The target is a phage gp6-like head-tail connector protein from an uncultured archaeon: MATIFNTPQDVERAIAVIEWSRQYMEMNQAHISKIEYVQASLLLLRRAAGTTADLPEDRAQLVASTLKNCIKFHDLNSAEPIDPAWVSSLPALQGVRADWF

The starting binder is a nanobody of 122 residues: QVQLQESGGGLVQAGGSLRLSCAASGTILSRNPAGWYRQAPGKERELVASITRKGTTNYADSVKGRFTISRDNAKNTVYLQMNSLKPEDTAVYYCAVPAYRRGSGYAASTYWGQGTQVTVSS

A model of the two together, with the target as the first chain:
Amino acid sequence: MATIFNTPQDVERAIAVIEWSRQYMEMNQAHISKIEYVQASLLLLRRAAGTTADLPEDRAQLVASTLKNCIKFHDLNSAEPIDPAWVSSLPALQGVRADWF
Amino acid sequence: QVQLQESGGGLVQAGGSLRLSCAASGTILSRNPAGWYRQAPGKERELVASITRKGTTNYADSVKGRFTISRDNAKNTVYLQMNSLKPEDTAVYYCAVPAYRRGSGYAASTYWGQGTQVTVSS
């Protein structure tokens, strides 16, 4: 079991960030090859809502990769950056590659 | 609070043109991607056109070559120029913006306008 998040609120923030990418992909009909990872990560996090989302290691890696890529994706496509202090508070993301986009 | 306001709809004969506008308070339309959707009675809402923050556009096949989406960032406004209109273009047209929101909670929400009616008579 692995944990990316410090609080249940972090899980809610992660859901919102990832959901933004899902809505963007739908609106622009873009990056459909990534939609399965985005949908799978949302399913895992929504089932874990109200917790810190302790996940099996392979699922934790999927969620961490998805989240970091969605943070990058939002920052490339919106002028409103995701809060860097929040991102820095999640040290499990530091070594994660963000190369989907 | 984000509010999107569509305008420019109306009744037009087939082959005619209309220009729709979507205006917002603040900077949401200049800082985010935006799109136009339409919904005819008894049908699901469908994407018509979208534009990214950097200006890349996408169109539904049914409107390619006839419709053009554009944005004026200084006016915080998105437009849909509709040419060579057909009766099958009759629908309520909505503008939409996917946005990440901070506040009393964290949410990703697509913001929608109230819609503007386009009616194309034969």

The site spans two stretches of the target. One is mostly helical and runs from Arg13 through Trp20, Gln23, Tyr24 and Met27 to Gln29. The other begins at His74 and continues into a loop bearing Glu80 and Asp83. Residues are numbered sequentially along each chain, without an antibody numbering scheme. All structures here are modeled, and all effects on binding are estimates that no experiment has tested.

The starting design is the current lead. Is a variant with tyrosine in place of Asn58, aspartate in place of Tyr100 and serine in place of Ala108 predicted to bind worse? Yes, it is, and it has no reliable pose. In the lead, Asn58 hydrogen-bonds to the backbone of target Asn28, while Tyr100 and Ala108 both rest on target Ala16 and Trp20. A charge on that nonpolar patch may be costly, but the three replacements cannot be separated.

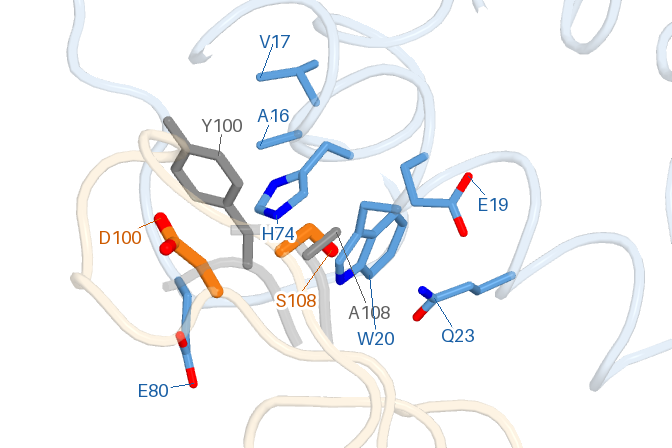
Aspartate in place of Tyr100 and serine in place of Ala108 near target Ala16 and Trp20, with old side chains gray, new ones orange and target residues blue. Throughout, dashed lines are the polar contacts of just the one model drawn; a bond that most other predictions lack is treated as absent in the text.

Do leucine in place of Gly35 and aspartate in place of Thr110 hurt or help? They hurt predicted binding. Gly35 only grazes target Met27, and Thr110 hydrogen-bonds to target Gln23. The variant's placement is uncertain, so crowding by leucine and an unwelcome charge from aspartate remain guesses.

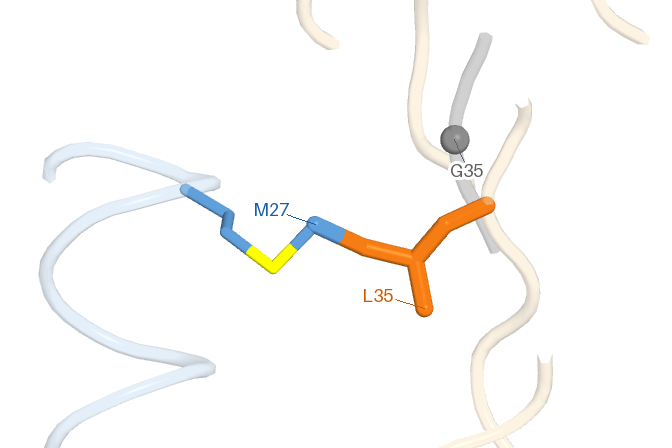
Leucine in place of Gly35, beside target Met27.

Is binding diminished with phenylalanine in place of Pro33 and valine in place of Pro98? Yes, greatly, the prediction says. Pro33 lies against target Trp20 and Tyr24, while Pro98 touches target Met27 and hydrogen-bonds through its backbone to Trp20. The new shapes may fit this helix poorly, though no dependable pose shows how.

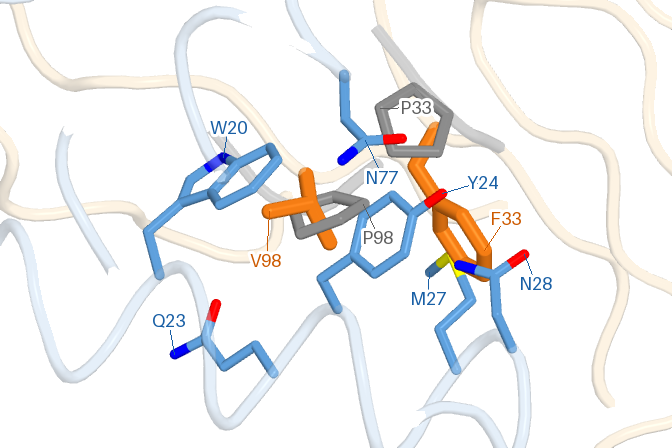
Phenylalanine in place of Pro33 and valine in place of Pro98, laid onto the earlier design's pose near target Trp20, Tyr24 and Met27.

Is the variant with phenylalanine in place of Tyr100 a worse binder? No, it is predicted to be about equivalent, and the lead stays. The ring keeps its contacts with target Ala16, Val17, Trp20 and Ile82 and also reaches His74. The tyrosine hydroxyl therefore seems dispensable in this design.

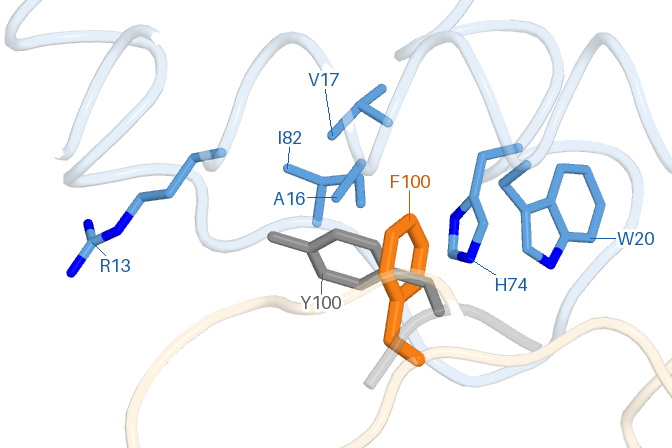
Phenylalanine in place of Tyr100, among target Ala16, Val17, Trp20, His74 and Ile82.

Can you say whether alanine in place of Tyr100, with phenylalanine in place of Tyr106, hurts or helps? Neither: computed binding is about the same, and the pair is not kept. Alanine touches only target Trp20, and Phe106 stays against target Arg13 without tyrosine's hydrogen bond. Even the ring at binder position 100 appears optional, at least alongside Phe106.

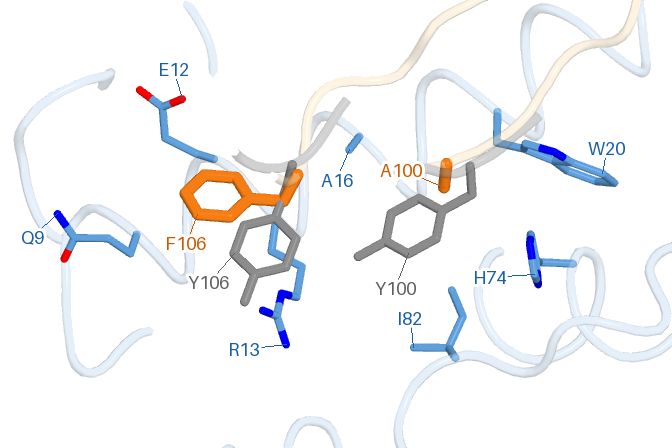
Alanine in place of Tyr100 and phenylalanine in place of Tyr106, near target Arg13 and Trp20.

Does binding fall with asparagine in place of Ser50 and lysine in place of Pro98? Yes, it is predicted to fall steeply, and no convincing complex emerges. In the lead, Ser50 hydrogen-bonds to target Asn28 and the backbone of Met27, and Pro98 also meets Met27. Burying lysine's charge there could be expensive, although asparagine may share the blame.

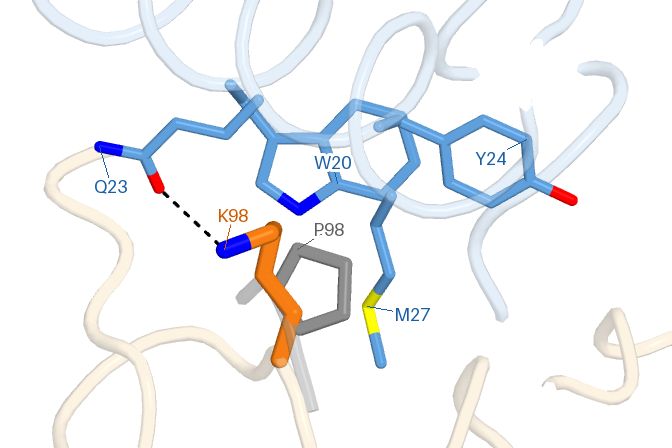
Lysine in place of Pro98, facing target Trp20, Gln23, Tyr24 and Met27.

Is the variant with aspartate in place of Arg53 worse at binding? Yes, it is modeled as worse, with no settled pose. Arginine lies along target Asn77, Ser78 and Ala79. Aspartate is much shorter and reverses the charge, which may suit a loop carrying target Glu80 poorly.

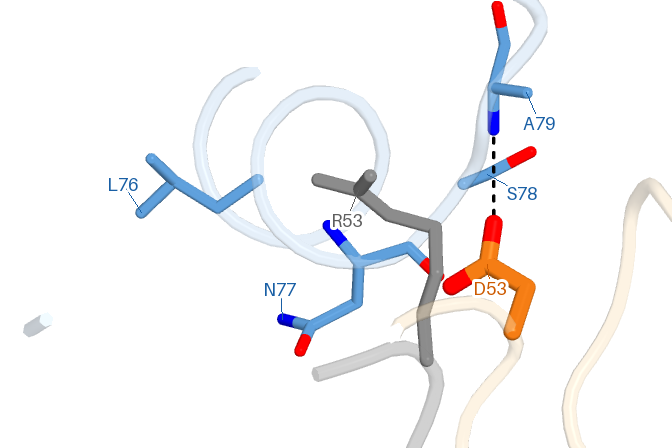
Aspartate in place of Arg53, beside target Asn77, Ser78 and Ala79.

Does glutamate in place of Tyr100 hurt or help? It hurts predicted binding and leaves the pose unresolved. Tyrosine covers target Ala16, Val17, Trp20 and Ile82. Since variants with phenylalanine or alanine here hold level while both with an acid fall behind, negative charge on this patch is a likelier problem than loss of the ring.

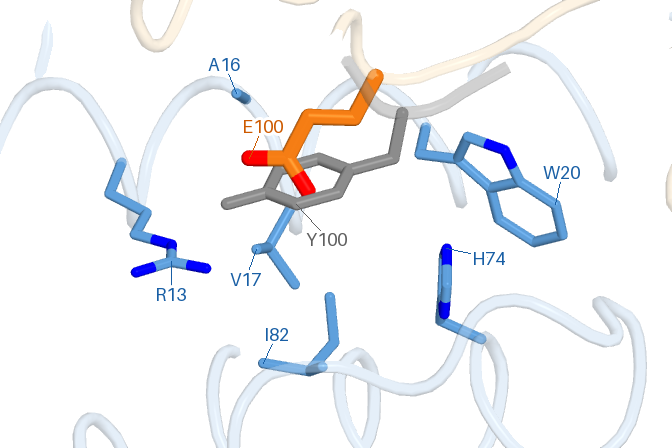
Glutamate in place of Tyr100, among target Ala16, Val17, Trp20 and Ile82.

Is binding diminished with leucine in place of Pro33, serine in place of Thr56 and leucine in place of Pro98? No, predicted binding is greatly enhanced, and this variant becomes the current lead. Position 33 shifts from target Trp20 and Tyr24 to Tyr24, Met27 and Asn28. Leu98 gives up proline's backbone hydrogen bond and Met27 contact to nestle against target Trp20, Gln23 and Tyr24.

Binder Arg31 loses its hold on target Ala79, and position 56 has no lasting contact before or after. The leucines, flexible nonpolar side chains that both meet target Tyr24, are the likeliest source of the gain, though neither is tested alone.

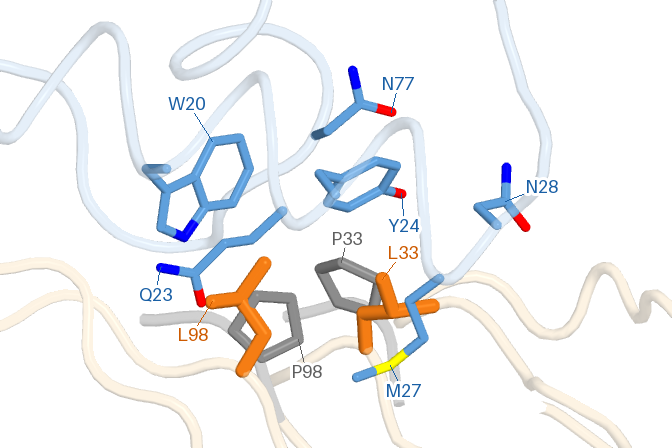
Leucines in place of Pro33 and Pro98, against target Trp20, Gln23, Tyr24, Met27 and Asn28.

Is a variant with threonine in place of Gly35, glycine in place of Asn58 and glutamate in place of Thr110 a worse binder? Yes, far worse by prediction, and it cannot be placed reliably. In the lead, these positions respectively brush target Met27, rest on Gln29 and hydrogen-bond to Gln23. Again a larger residue at 35 accompanies an acid at 110, so their effects stay entangled.

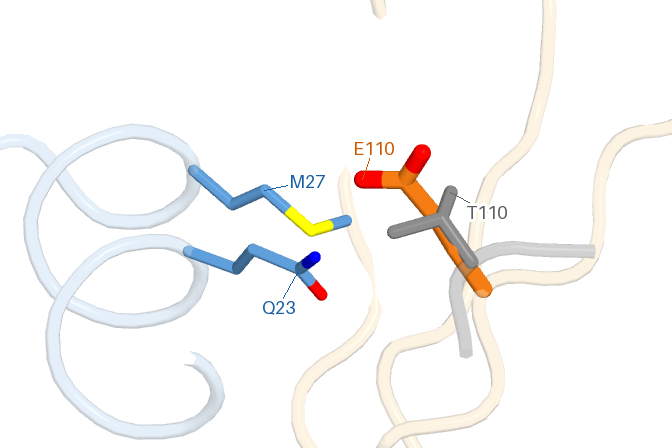
Glutamate in place of Thr110, near target Gln23 and Met27.

Do tryptophan in place of Leu33, leucine in place of Ala34 and leucine in place of Arg102 hurt or help? They are expected to hurt binding badly. Leu33 fits against target Tyr24, Met27 and Asn28, whereas Ala34 merely skims Met27 and Arg102 skims the target's acidic loop. Excess bulk or the lost positive charge could matter, but there is no trustworthy pose to consult.

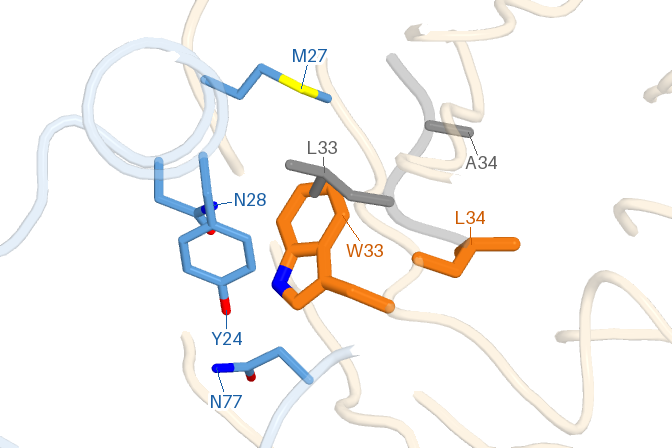
Tryptophan in place of Leu33 and leucine in place of Ala34, near target Tyr24, Met27 and Asn28.

Is binding weakened by tyrosine in place of Arg53? Yes, it is predicted to weaken. Tyrosine keeps arginine's contacts with target Ser78 and Ala79 and adds Asn77, and binder Leu47 and Asn58 gain interactions too. The contacts do not explain the loss, though both replacements tried here remove a positive charge.

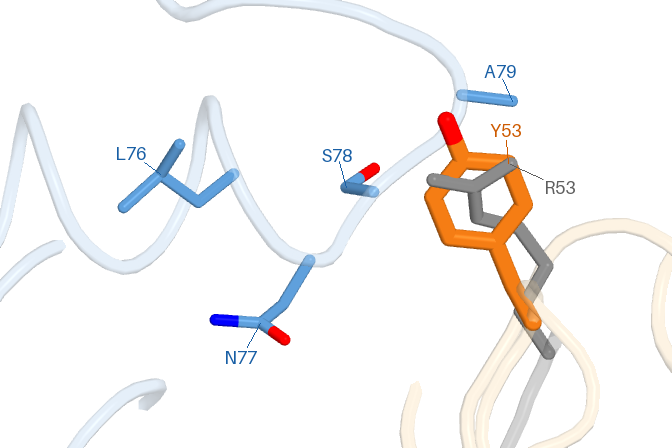
Tyrosine in place of Arg53, beside target Asn77, Ser78 and Ala79.

Does a variant with methionine in place of Leu33, phenylalanine in place of Leu98 and phenylalanine in place of Tyr106 bind worse? Yes, far worse in the model, with no clear pose. The leucines cover the target helix from Trp20 to Asn28, and Tyr106 leans on target Arg13. Phe106 appears earlier in a tolerated pair, so suspicion falls on positions 33 and 98, where being nonpolar may not suffice without the matching shape.

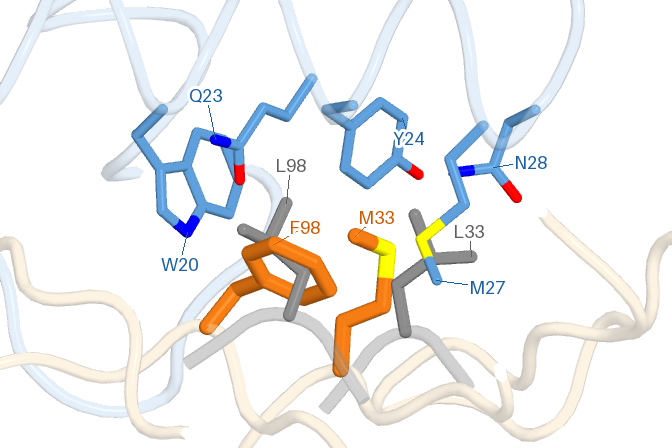
Methionine in place of Leu33 and phenylalanine in place of Leu98, near target Trp20, Tyr24 and Met27.

Would you say threonine in place of Ile28 hurts or helps the binder? It helps predicted binding and joins the current lead. Neither side chain makes steady contact with the target, so any effect is presumably indirect, perhaps through the shape of the binder's first loop. Elsewhere, Arg53 gains a hydrogen bond to the backbone of target Asn77, and Leu47 meets target Gln29. Tyr100 trades contact with target Val17 and Ile82 for a hydrogen bond to His74.

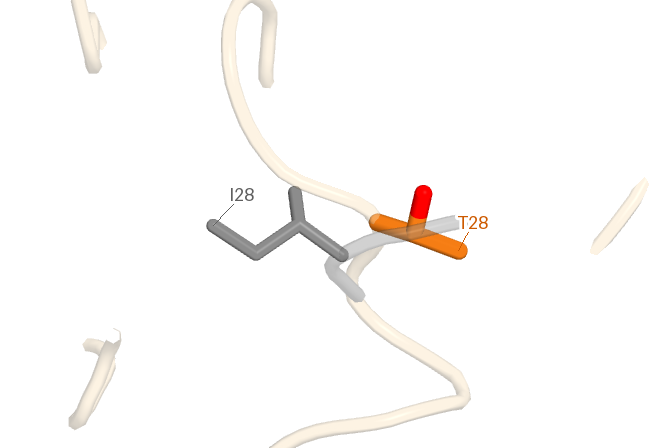
Threonine in place of binder Ile28, with no target residue near enough to draw.

Is binding diminished with alanine in place of Thr52 and glycine in place of Ser109? Yes, computed binding drops sharply. Before and after, position 52 only grazes target Tyr24 and Asn28, and position 109 target Gln23, so direct contacts explain little. Farther off, Tyr100 loses target Glu80 while gaining packing against His74, and Tyr106 loses target Val17 and Ile82. The smaller residues may support the binding loops less well.

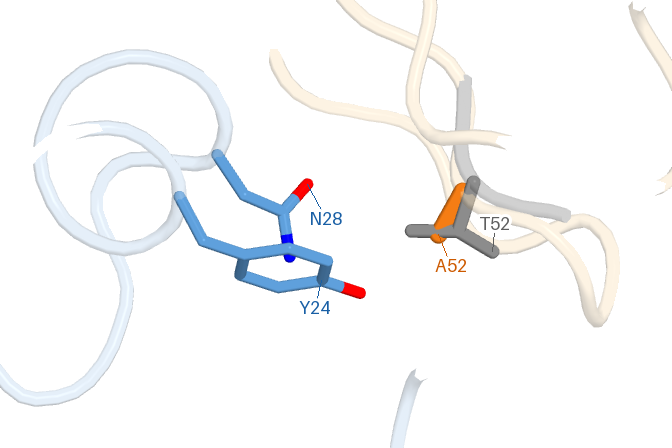
Alanine in place of Thr52, near target Tyr24 and Asn28.

Is the variant with arginine in place of Lys54 and isoleucine in place of Thr110 worse at binding? No, it is predicted to be better and becomes the current lead. Either residue at 54 scarcely reaches target Leu76. Isoleucine exchanges threonine's hydrogen bonds to target Gln23 for packing against Gln23 and Met27. Binder Tyr37 and Asn58 gain hydrogen bonds to the target backbone, while Leu47 and Ser50 release Met27. The new nonpolar contact plausibly drives the gain, but Arg54 may contribute.

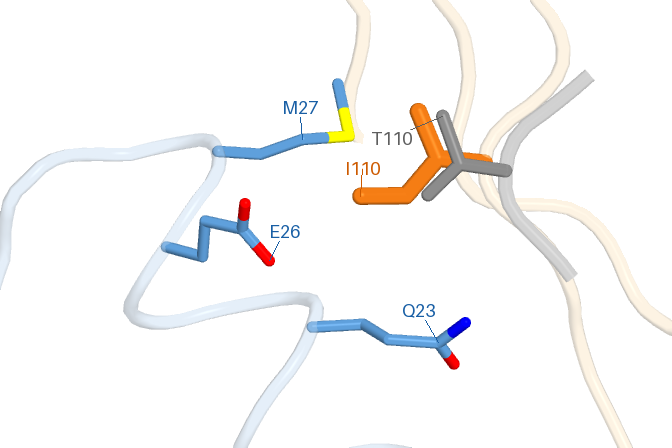
Isoleucine in place of Thr110, beside target Gln23, Glu26 and Met27.

That variant is the best overall, with a confidently modeled interface and far better predicted binding than the start. It carries Thr28, Leu33, Arg54, Ser56, Leu98 and Ile110: QVQLQESGGGLVQAGGSLRLSCAASGTTLSRNLAGWYRQAPGKERELVASITRRGSTNYADSVKGRFTISRDNAKNTVYLQMNSLKPEDTAVYYCAVLAYRRGSGYAASIYWGQGTQVTVSS

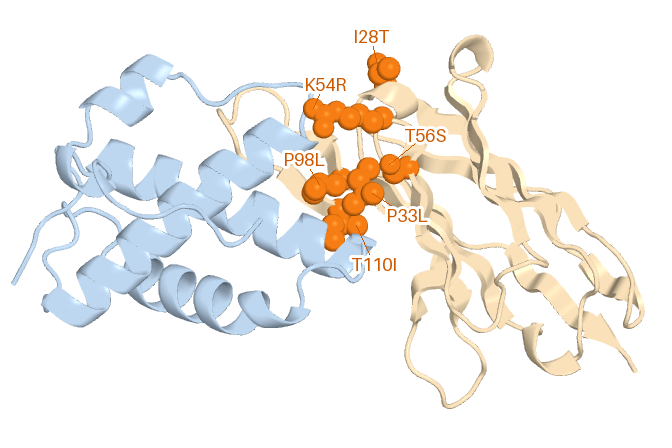
The final complex, with the target pale blue, the binder pale orange and side chains that differ from the start as orange spheres.

The predictions favor medium-sized, branched nonpolar side chains against target Trp20, Gln23, Tyr24 and Met27: leucine at binder positions 33 and 98, and isoleucine at 110. Around them, binder Tyr37, Ser50 and Asn58 supply hydrogen bonds at target Met27 and Asn28. Positive residues appear to suit the target loop, where binder Arg31 pairs with Glu80 and binder Arg53 bonds to the backbone. Tyr100 and Tyr106 bridge the two stretches of the site, although their hydroxyls seem optional in the starting design. Away from direct contact, threonine is favored over isoleucine at binder position 28.

The predictions argue most directly against an acid at binder position 100 and against aspartate or tyrosine at 53. More tentatively, since these replacements come in groups, they disfavor aromatic residues at 33 or 98, lysine at 98, larger residues at 35, acids at 110, and trimming Thr52 and Ser109 together.